Scientist: A phenylalanine sits between a cysteine and a leucine near the C-terminus of our target, a transcriptional regulator from Alteromonadales, or possibly one domain of it. The binder is an antibody Fv.

The target is: MSIKALQEAIKFSGGQAALADKLGKKQGHISMWIRRGKIPAEMVLKIEKVSNVPRHELRSDLYPPEEYCFLCRNVGHK

The starting design is: VH: QVQLKQSGPGLVQPSQSLSITCTVSGFTSTNSSDHWVRQSPGKGLEWLGVIFSDDDIYYNTPFTSRLSINKDNSKSQVFFKMNSLQSNDTAIYYCARQQEGDKAYIDYWGQGTLVTVSA VL: DILLTQSPVILSVSPGERVSFSCRASQSVYNYLHWYQQRTNGSPRLLIKYVNQPMSGIPSRFSGSGSGTDFTLSINSVESEDIADYYCQQVKYEPVTFGAGTKLELK

Folding the sequences together gives this model.
């Protein structure tokens, strides 16, 4: 997972607290993901929706760039 | 045979709202997603948004504040509403169906609804 | 947004000639590039999915090729019924985008 992609989502949202608010989470959850270097699988699509950072940049192990596309819903549900 | 039938053409005054209903027949899958696309001389084909089979909705950024997409699966209908129309919203509006949500292509298109916004 | 640049704007050909339609993407869309045909007063019709996979019922004279950012639609022997506008579409990235189209006409 790229911390750079999560940091882009944070920047787009206006900070960790702002992103957390959009996700229904606390800022501490965002800080934990940064420390772990890993976004929870279930949060990837929500982050993409609110930040426009693509899922394959957030978690390329779950969404390989060549297998993911915007219209590919089944990839997003695994 | 899958068919998408759209409500008829419209003349809309500036600042009014546009509503289009897309009725799907010949189709029983619950894994379908429905898109809205418009076509105008100035902007060509322009994707407006989608409602996916899991009810997740995405709007093209310029339309986020004035576009609403909804559906009623029991009636096989998809609804499009756009507010605050201006003359540059004059276009043919299409509903289009992505029959299988894991297939990344749009299979079926409605006949189009010509919408004219008076100057 | 991914910009799809189609060229040329107009193709004028005689029946039986081979034609090619170009589509270039501003960044890689992998194989998530589709081609549409639109006849006068008609709706868009999906012609070729995933670069090179014709839809059911599409005549064998239509083919597609390319990858990444550079894509081609070809008709190996144009017939009068092929007179239409042709569009490429990418669905890799939100928002979905289309090229401006290429018009095929007879000389």

Colleague: The structures and binding effects here are all computed, not measured. Numbering runs sequentially along each chain. I label binder residues heavy or light, and the rest are the target's.

Scientist: Which direction does binding move with light Y32W, in CDR-L1?

Colleague: Nowhere; the prediction stays about flat. Neither the starting design nor the version with the larger ring can be placed reliably on the target, so there are no contacts to compare. We keep the start.

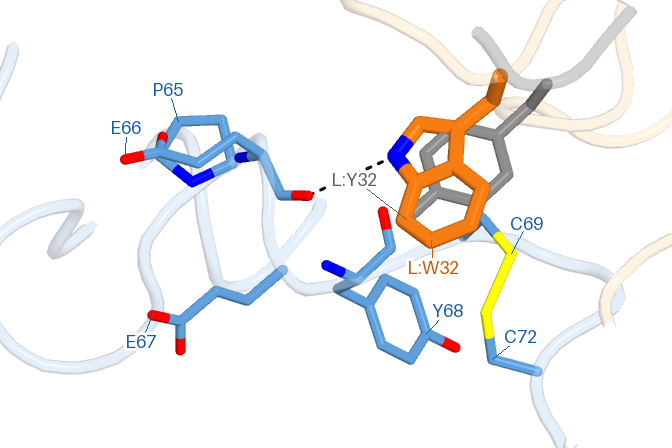
Light Y32W, with the old side chain gray, the new one orange, and target Pro65 through Cys69 and Cys72 blue. Throughout, dashed lines are the polar contacts of just the one model drawn; some don't hold up in repeat predictions, and the text doesn't count them.

Scientist: Does heavy I57H/I106F with light V96Y leave binding intact?

Colleague: No, it impairs predicted binding. Rings replace aliphatic side chains in CDR-H2, CDR-H3 and CDR-L3, but the placement remains uncertain, so contacts can't explain the decline.

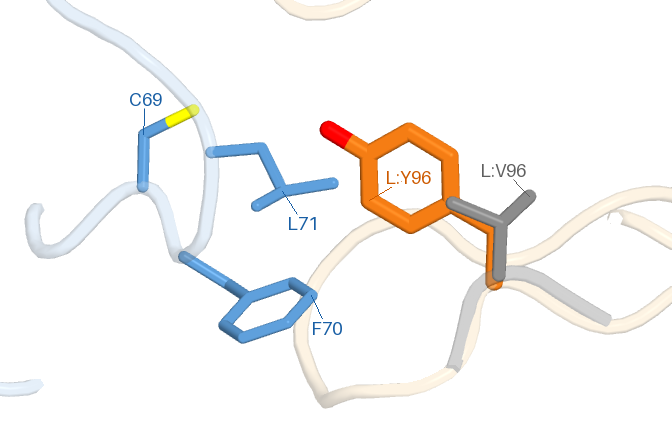
Light V96Y near target Cys69, Phe70 and Leu71, with the old binder laid onto the new pose.

Scientist: Would heavy D56W with light Y32W/K92L likely compromise the binder's hold?

Colleague: Unlikely; the hold is predicted to tighten, and a defined complex appears. Heavy Trp56, in CDR-H2, rests against Asn52 and Arg73. Light Trp32 hydrogen-bonds to the Pro65 backbone and lies along Glu66 through Cys69 and Cys72. Light Leu92, in CDR-L3, touches His56, Pro65 and Cys69, and its backbone bonds to His56 and Phe70. Light Y32W did little alone, so at least one partner mutation seems necessary. All three carry forward.

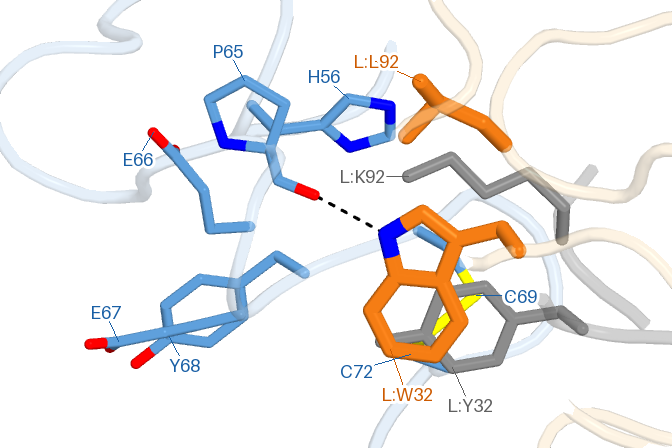
Light Y32W/K92L beside target His56, Pro65 through Cys69, and Cys72.

Scientist: Which way does binding go with heavy F52S, in CDR-H2?

Colleague: Sharply downward, in the prediction. Heavy Phe52 lies against Phe70 and Arg73 on a target helix, and with serine there is no dependable placement. A small polar group probably can't cover that surface.

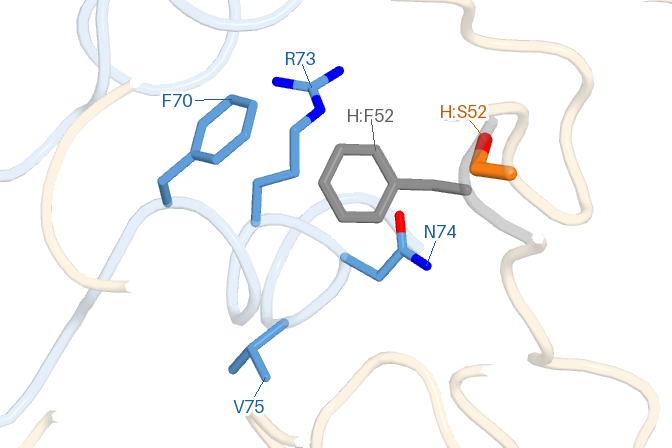
Heavy F52S near target Phe70, Arg73, Asn74 and Val75.

Scientist: Does heavy Y58K, in the same loop, leave binding intact?

Colleague: No, modelled binding weakens. Lysine reaches Asn52 and Phe70 as tyrosine does, but heavy Val50 loses Phe70, light Tyr93 loses His56, and light Glu94 loses Pro54. A flexible, charged chain may support the surrounding interface less well than a ring.

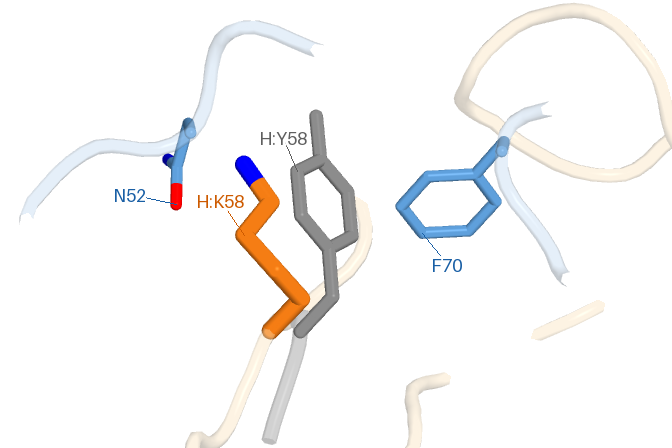
Heavy Y58K beside target Asn52 and Phe70.

Scientist: Would heavy F52W likely compromise the hold?

Colleague: Unlikely; it is expected to tighten. Tryptophan keeps Phe70 and Arg73, reaches Leu71, and hydrogen-bonds to the target's Asn52. Heavy Ser33 gains a bond to Asn74 and heavy Ile106 meets Leu71, though heavy Val50 leaves Phe70. The indole offers more surface plus a hydrogen-bond donor, which plausibly suits this partly polar patch. This becomes the best design so far.

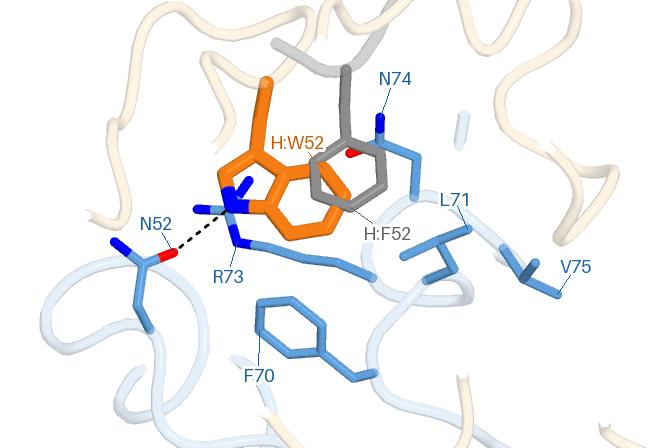
Heavy F52W among target Asn52, Phe70, Leu71, Arg73 and Asn74.

Scientist: Where does binding move with heavy D54G/Y58F and light V96I?

Colleague: Far downward, as computed. Beforehand, heavy Asp54 forms a salt bridge with Arg73, heavy Tyr58 touches Asn52 and Phe70, and light Val96 touches Phe70. The variant has no reliable docking, and this step can't apportion the blame.

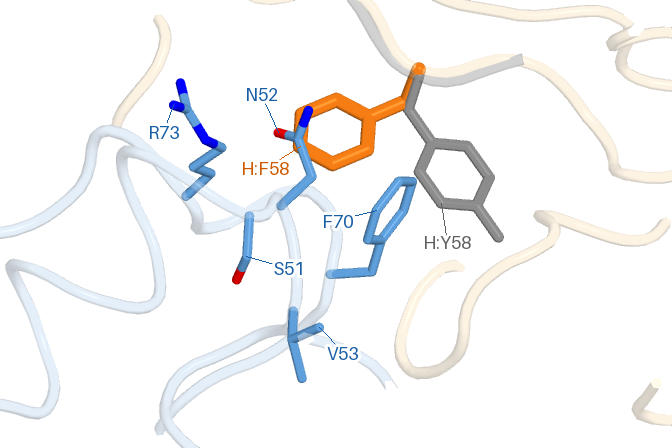
Heavy Y58F near target Asn52, Phe70 and Arg73, with the variant laid onto the earlier design's pose.

Scientist: Does heavy D54M alone leave binding intact?

Colleague: No, it severely impairs predicted binding, and the placement becomes uncertain. Methionine has no charge to pair with Arg73. Both variants lacking this CDR-H2 aspartate fare badly, which suggests that the salt bridge helps anchor the loop.

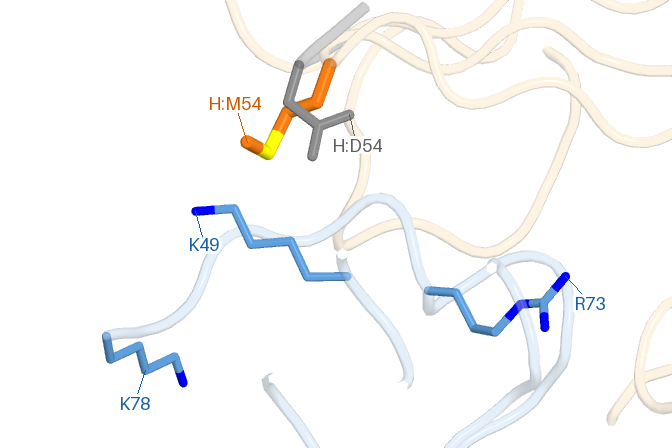
Heavy D54M near target Lys49, Arg73 and Lys78.

Scientist: Would light Y93S, in CDR-L3, likely loosen the hold?

Colleague: Unlikely; the modelled hold tightens. Tyrosine leans on His56 and Glu57, whereas serine hydrogen-bonds to Glu57. A short hydroxyl may suit that carboxylate better than a bulky ring, even though heavy Trp56 slips off Arg73 and light Leu92 off Pro65. We keep the serine.

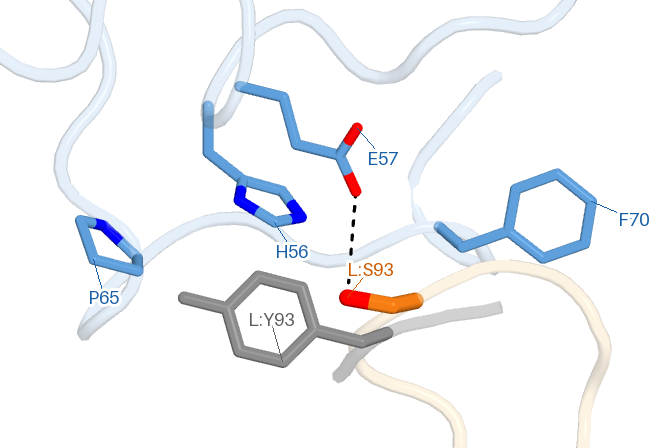
Light Y93S with target His56, Glu57, Pro65 and Phe70.

Scientist: Which direction does light W32Q take binding?

Colleague: Steeply downward, by prediction. Glutamine preserves the bond to the Pro65 backbone and the contact with Cys69, but gives up Glu67, Tyr68 and Cys72. Leu71 also loses heavy Ala104 and its backbone bond with light Val91. New contacts, including light Asn31 with Glu66, don't compensate, so the tryptophan's broad face seems to matter beyond its hydrogen bond.

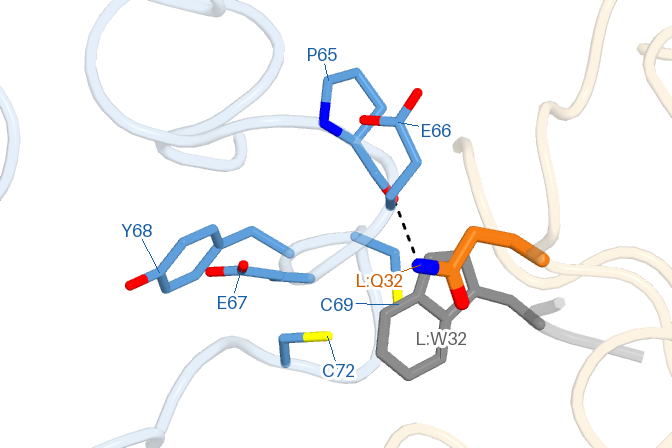
Light W32Q against target Pro65 through Cys69 and Cys72.

Scientist: Is binding left intact by light Y30R, also in CDR-L1?

Colleague: No, it is predicted to suffer greatly. Light Tyr30 covers Pro65 and Glu66. Arginine might seem a match for that acidic loop, yet no trustworthy complex emerges. The ring's fit may count for more than a complementary charge.

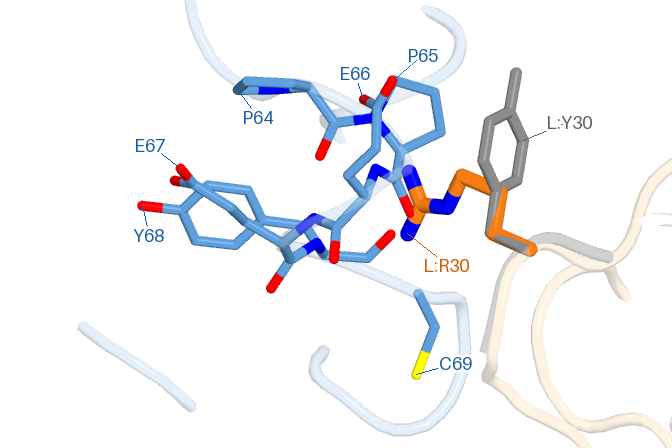
Light Y30R near target Pro64 through Cys69, with the variant laid onto the earlier design's pose.

Scientist: Would light E94P, in CDR-L3, likely compromise the hold?

Colleague: Unlikely; the computed hold strengthens. The glutamate touches Pro54 and Phe70 but sits near the negative charges of Glu8 and Glu57. Proline keeps both contacts and presumably relieves the repulsion, perhaps stiffening the loop too. It joins the best design so far.

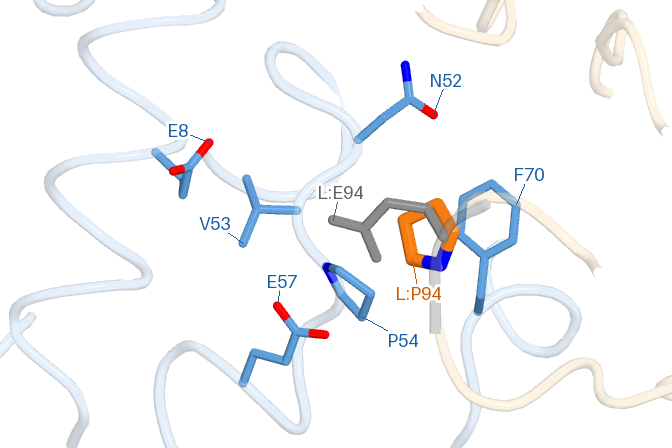
Light E94P among target Glu8, Pro54, Glu57 and Phe70.

Scientist: Which way does binding move with heavy W52D/I106Q and light P94K?

Colleague: A long way downward, in the model. Heavy Asp52 pairs with Arg73 and light Lys94 with Glu8, but the tryptophan's contacts with Asn52, Phe70 and Leu71 vanish. Heavy Gln106 only grazes Leu71, and heavy Asp54 loses its salt bridge. Taken together, the new charge pairs look like a poor trade for nonpolar packing.

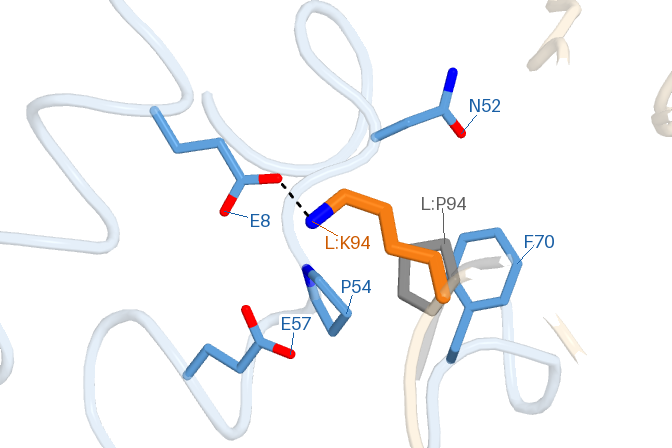
Light P94K with target Glu8, Asn52, Pro54, Glu57 and Phe70.

Scientist: Does light V91T, in CDR-L3, leave binding intact?

Colleague: No, expected binding falls sharply. Light Val91 touches Leu71 and bonds backbone to backbone with Phe70 and Leu71. Threonine keeps the Leu71 contacts but loses the Phe70 bond, while heavy Trp52 lets go of Asn52 and Phe70. The shapes are similar, so the likely trouble is a hydroxyl in a nonpolar spot.

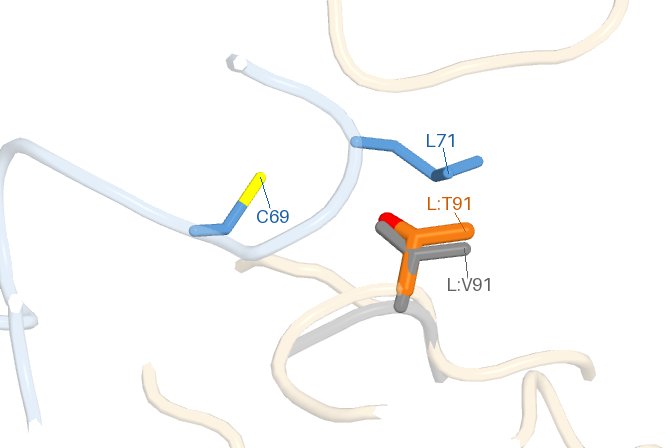
Light V91T beside target Cys69 and Leu71.

Scientist: Would light Y30L likely compromise the hold?

Colleague: Yes, and badly, according to the prediction. Leucine still touches Pro65 and Glu66, so the contacts don't explain the loss. Together with the arginine result, it suggests a preference for tyrosine's flat ring.

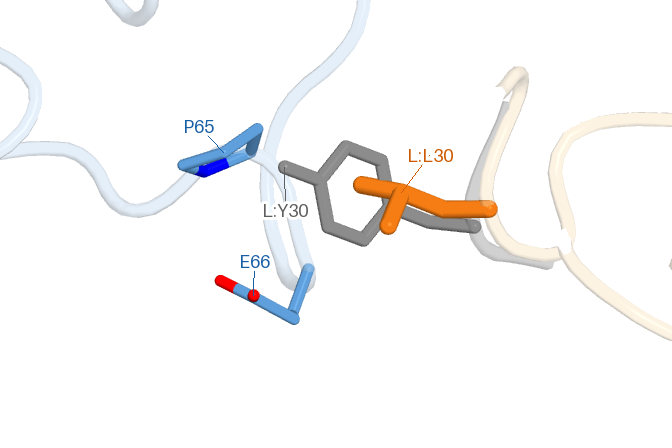
Light Y30L beside target Pro65 and Glu66.

Scientist: Where does binding go with heavy H35I/W56A and light V91Y?

Colleague: Strongly downward, as modelled. Heavy position 35, in CDR-H1, loses Leu71, and heavy Ala56 merely brushes Arg73, whereas the tryptophan now rests on Lys49 and Val50. Light Tyr91 adds Cys69 but loses the backbone bond to Leu71. Heavy-chain hydrogen bonds to Asn52 and Asn74 also disappear. No single mutation can be held responsible.

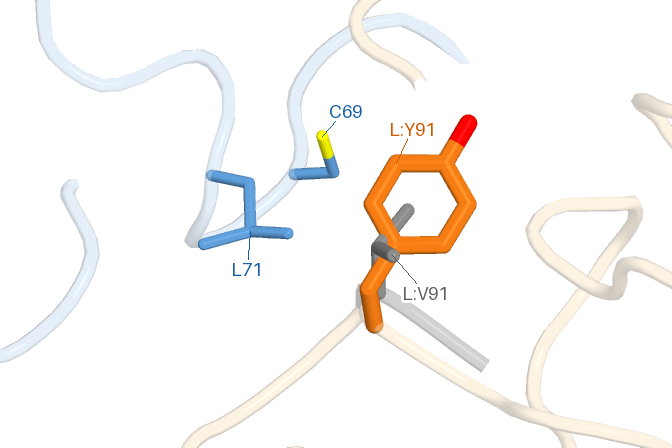
Light V91Y beside target Cys69 and Leu71.

Scientist: Does heavy Y58I leave binding intact?

Colleague: No, it impairs predicted binding. Isoleucine retains Asn52 and Phe70 but misses Phe12, which the tyrosine reaches in the best design so far. Heavy Trp56 gains a bond to the Lys49 backbone, but bonds to Asn52 and Asn74 are lost. As with lysine, removing the ring appears to unsettle the neighbours.

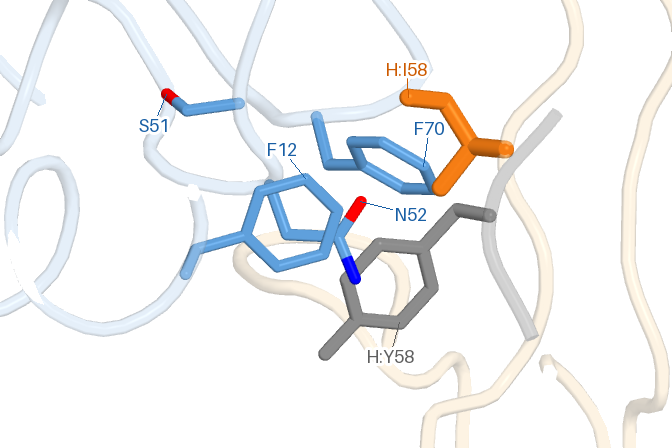
Heavy Y58I with target Phe12, Ser51, Asn52 and Phe70.

Scientist: Would heavy W56D, restoring the starting residue, likely compromise the hold?

Colleague: Yes, the computed hold weakens. Aspartate forms salt bridges with Lys49 and Arg73, and heavy Asp54 gains one with Lys49. But the packing against Lys49 and Val50 goes, as does the backbone bond from heavy Ile57 to Asn52. Charged groups pay a price for shedding water, which may be why the tryptophan does better.

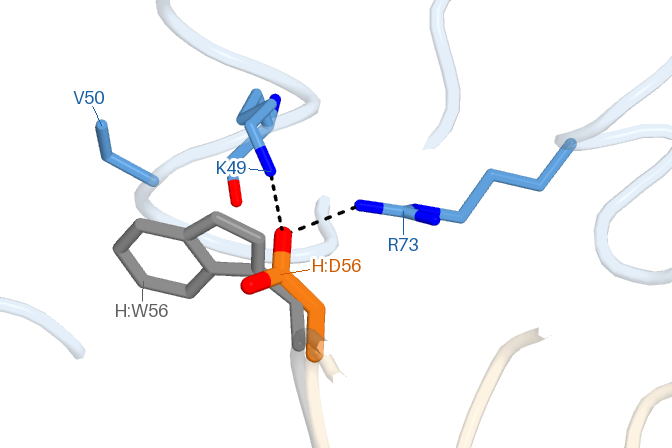
Heavy W56D near target Lys49, Val50 and Arg73.

Scientist: Which design comes out best overall?

Colleague: The one with heavy F52W/D56W and light Y32W/K92L/Y93S/E94P. It is predicted to bind far better than the start, with a confidently modelled interface.

Its sequence is: VH: QVQLKQSGPGLVQPSQSLSITCTVSGFTSTNSSDHWVRQSPGKGLEWLGVIWSDDWIYYNTPFTSRLSINKDNSKSQVFFKMNSLQSNDTAIYYCARQQEGDKAYIDYWGQGTLVTVSA VL: DILLTQSPVILSVSPGERVSFSCRASQSVYNWLHWYQQRTNGSPRLLIKYVNQPMSGIPSRFSGSGSGTDFTLSINSVESEDIADYYCQQVLSPPVTFGAGTKLELK

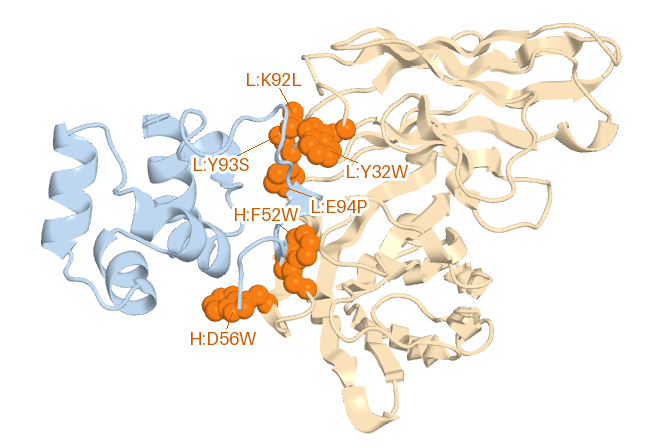
The whole final complex, with the target pale blue, the binder pale orange, and side chains that differ from the start as orange spheres.

Scientist: So what does this target want from a binder?

Colleague: The predictions favor a largely aromatic and nonpolar enclosure for Phe70 and Leu71, built around heavy Trp52, Tyr58 and Ile106 and light Val91, Pro94 and Val96, with backbone hydrogen bonds from light Val91 and Leu92. They also favor broad rings on either side: light Tyr30 and Trp32 along the loop from Pro65 to Cys69, and heavy Trp56 against the target's Lys49 and Val50.

The favored polar contacts are specific. Heavy Asp54 pairs with Arg73, light Ser93 bonds to Glu57, and heavy Ser33 and Ser53 bond to Asn74. The predictions argue against an acid at light 94 near the target's glutamates, a polar substitute for light Val91, and removing the charge at heavy 54. They also disfavor trading the rings at heavy 52, 56 and 58 or light 30 and 32 for nonaromatic side chains, even when that creates new salt bridges.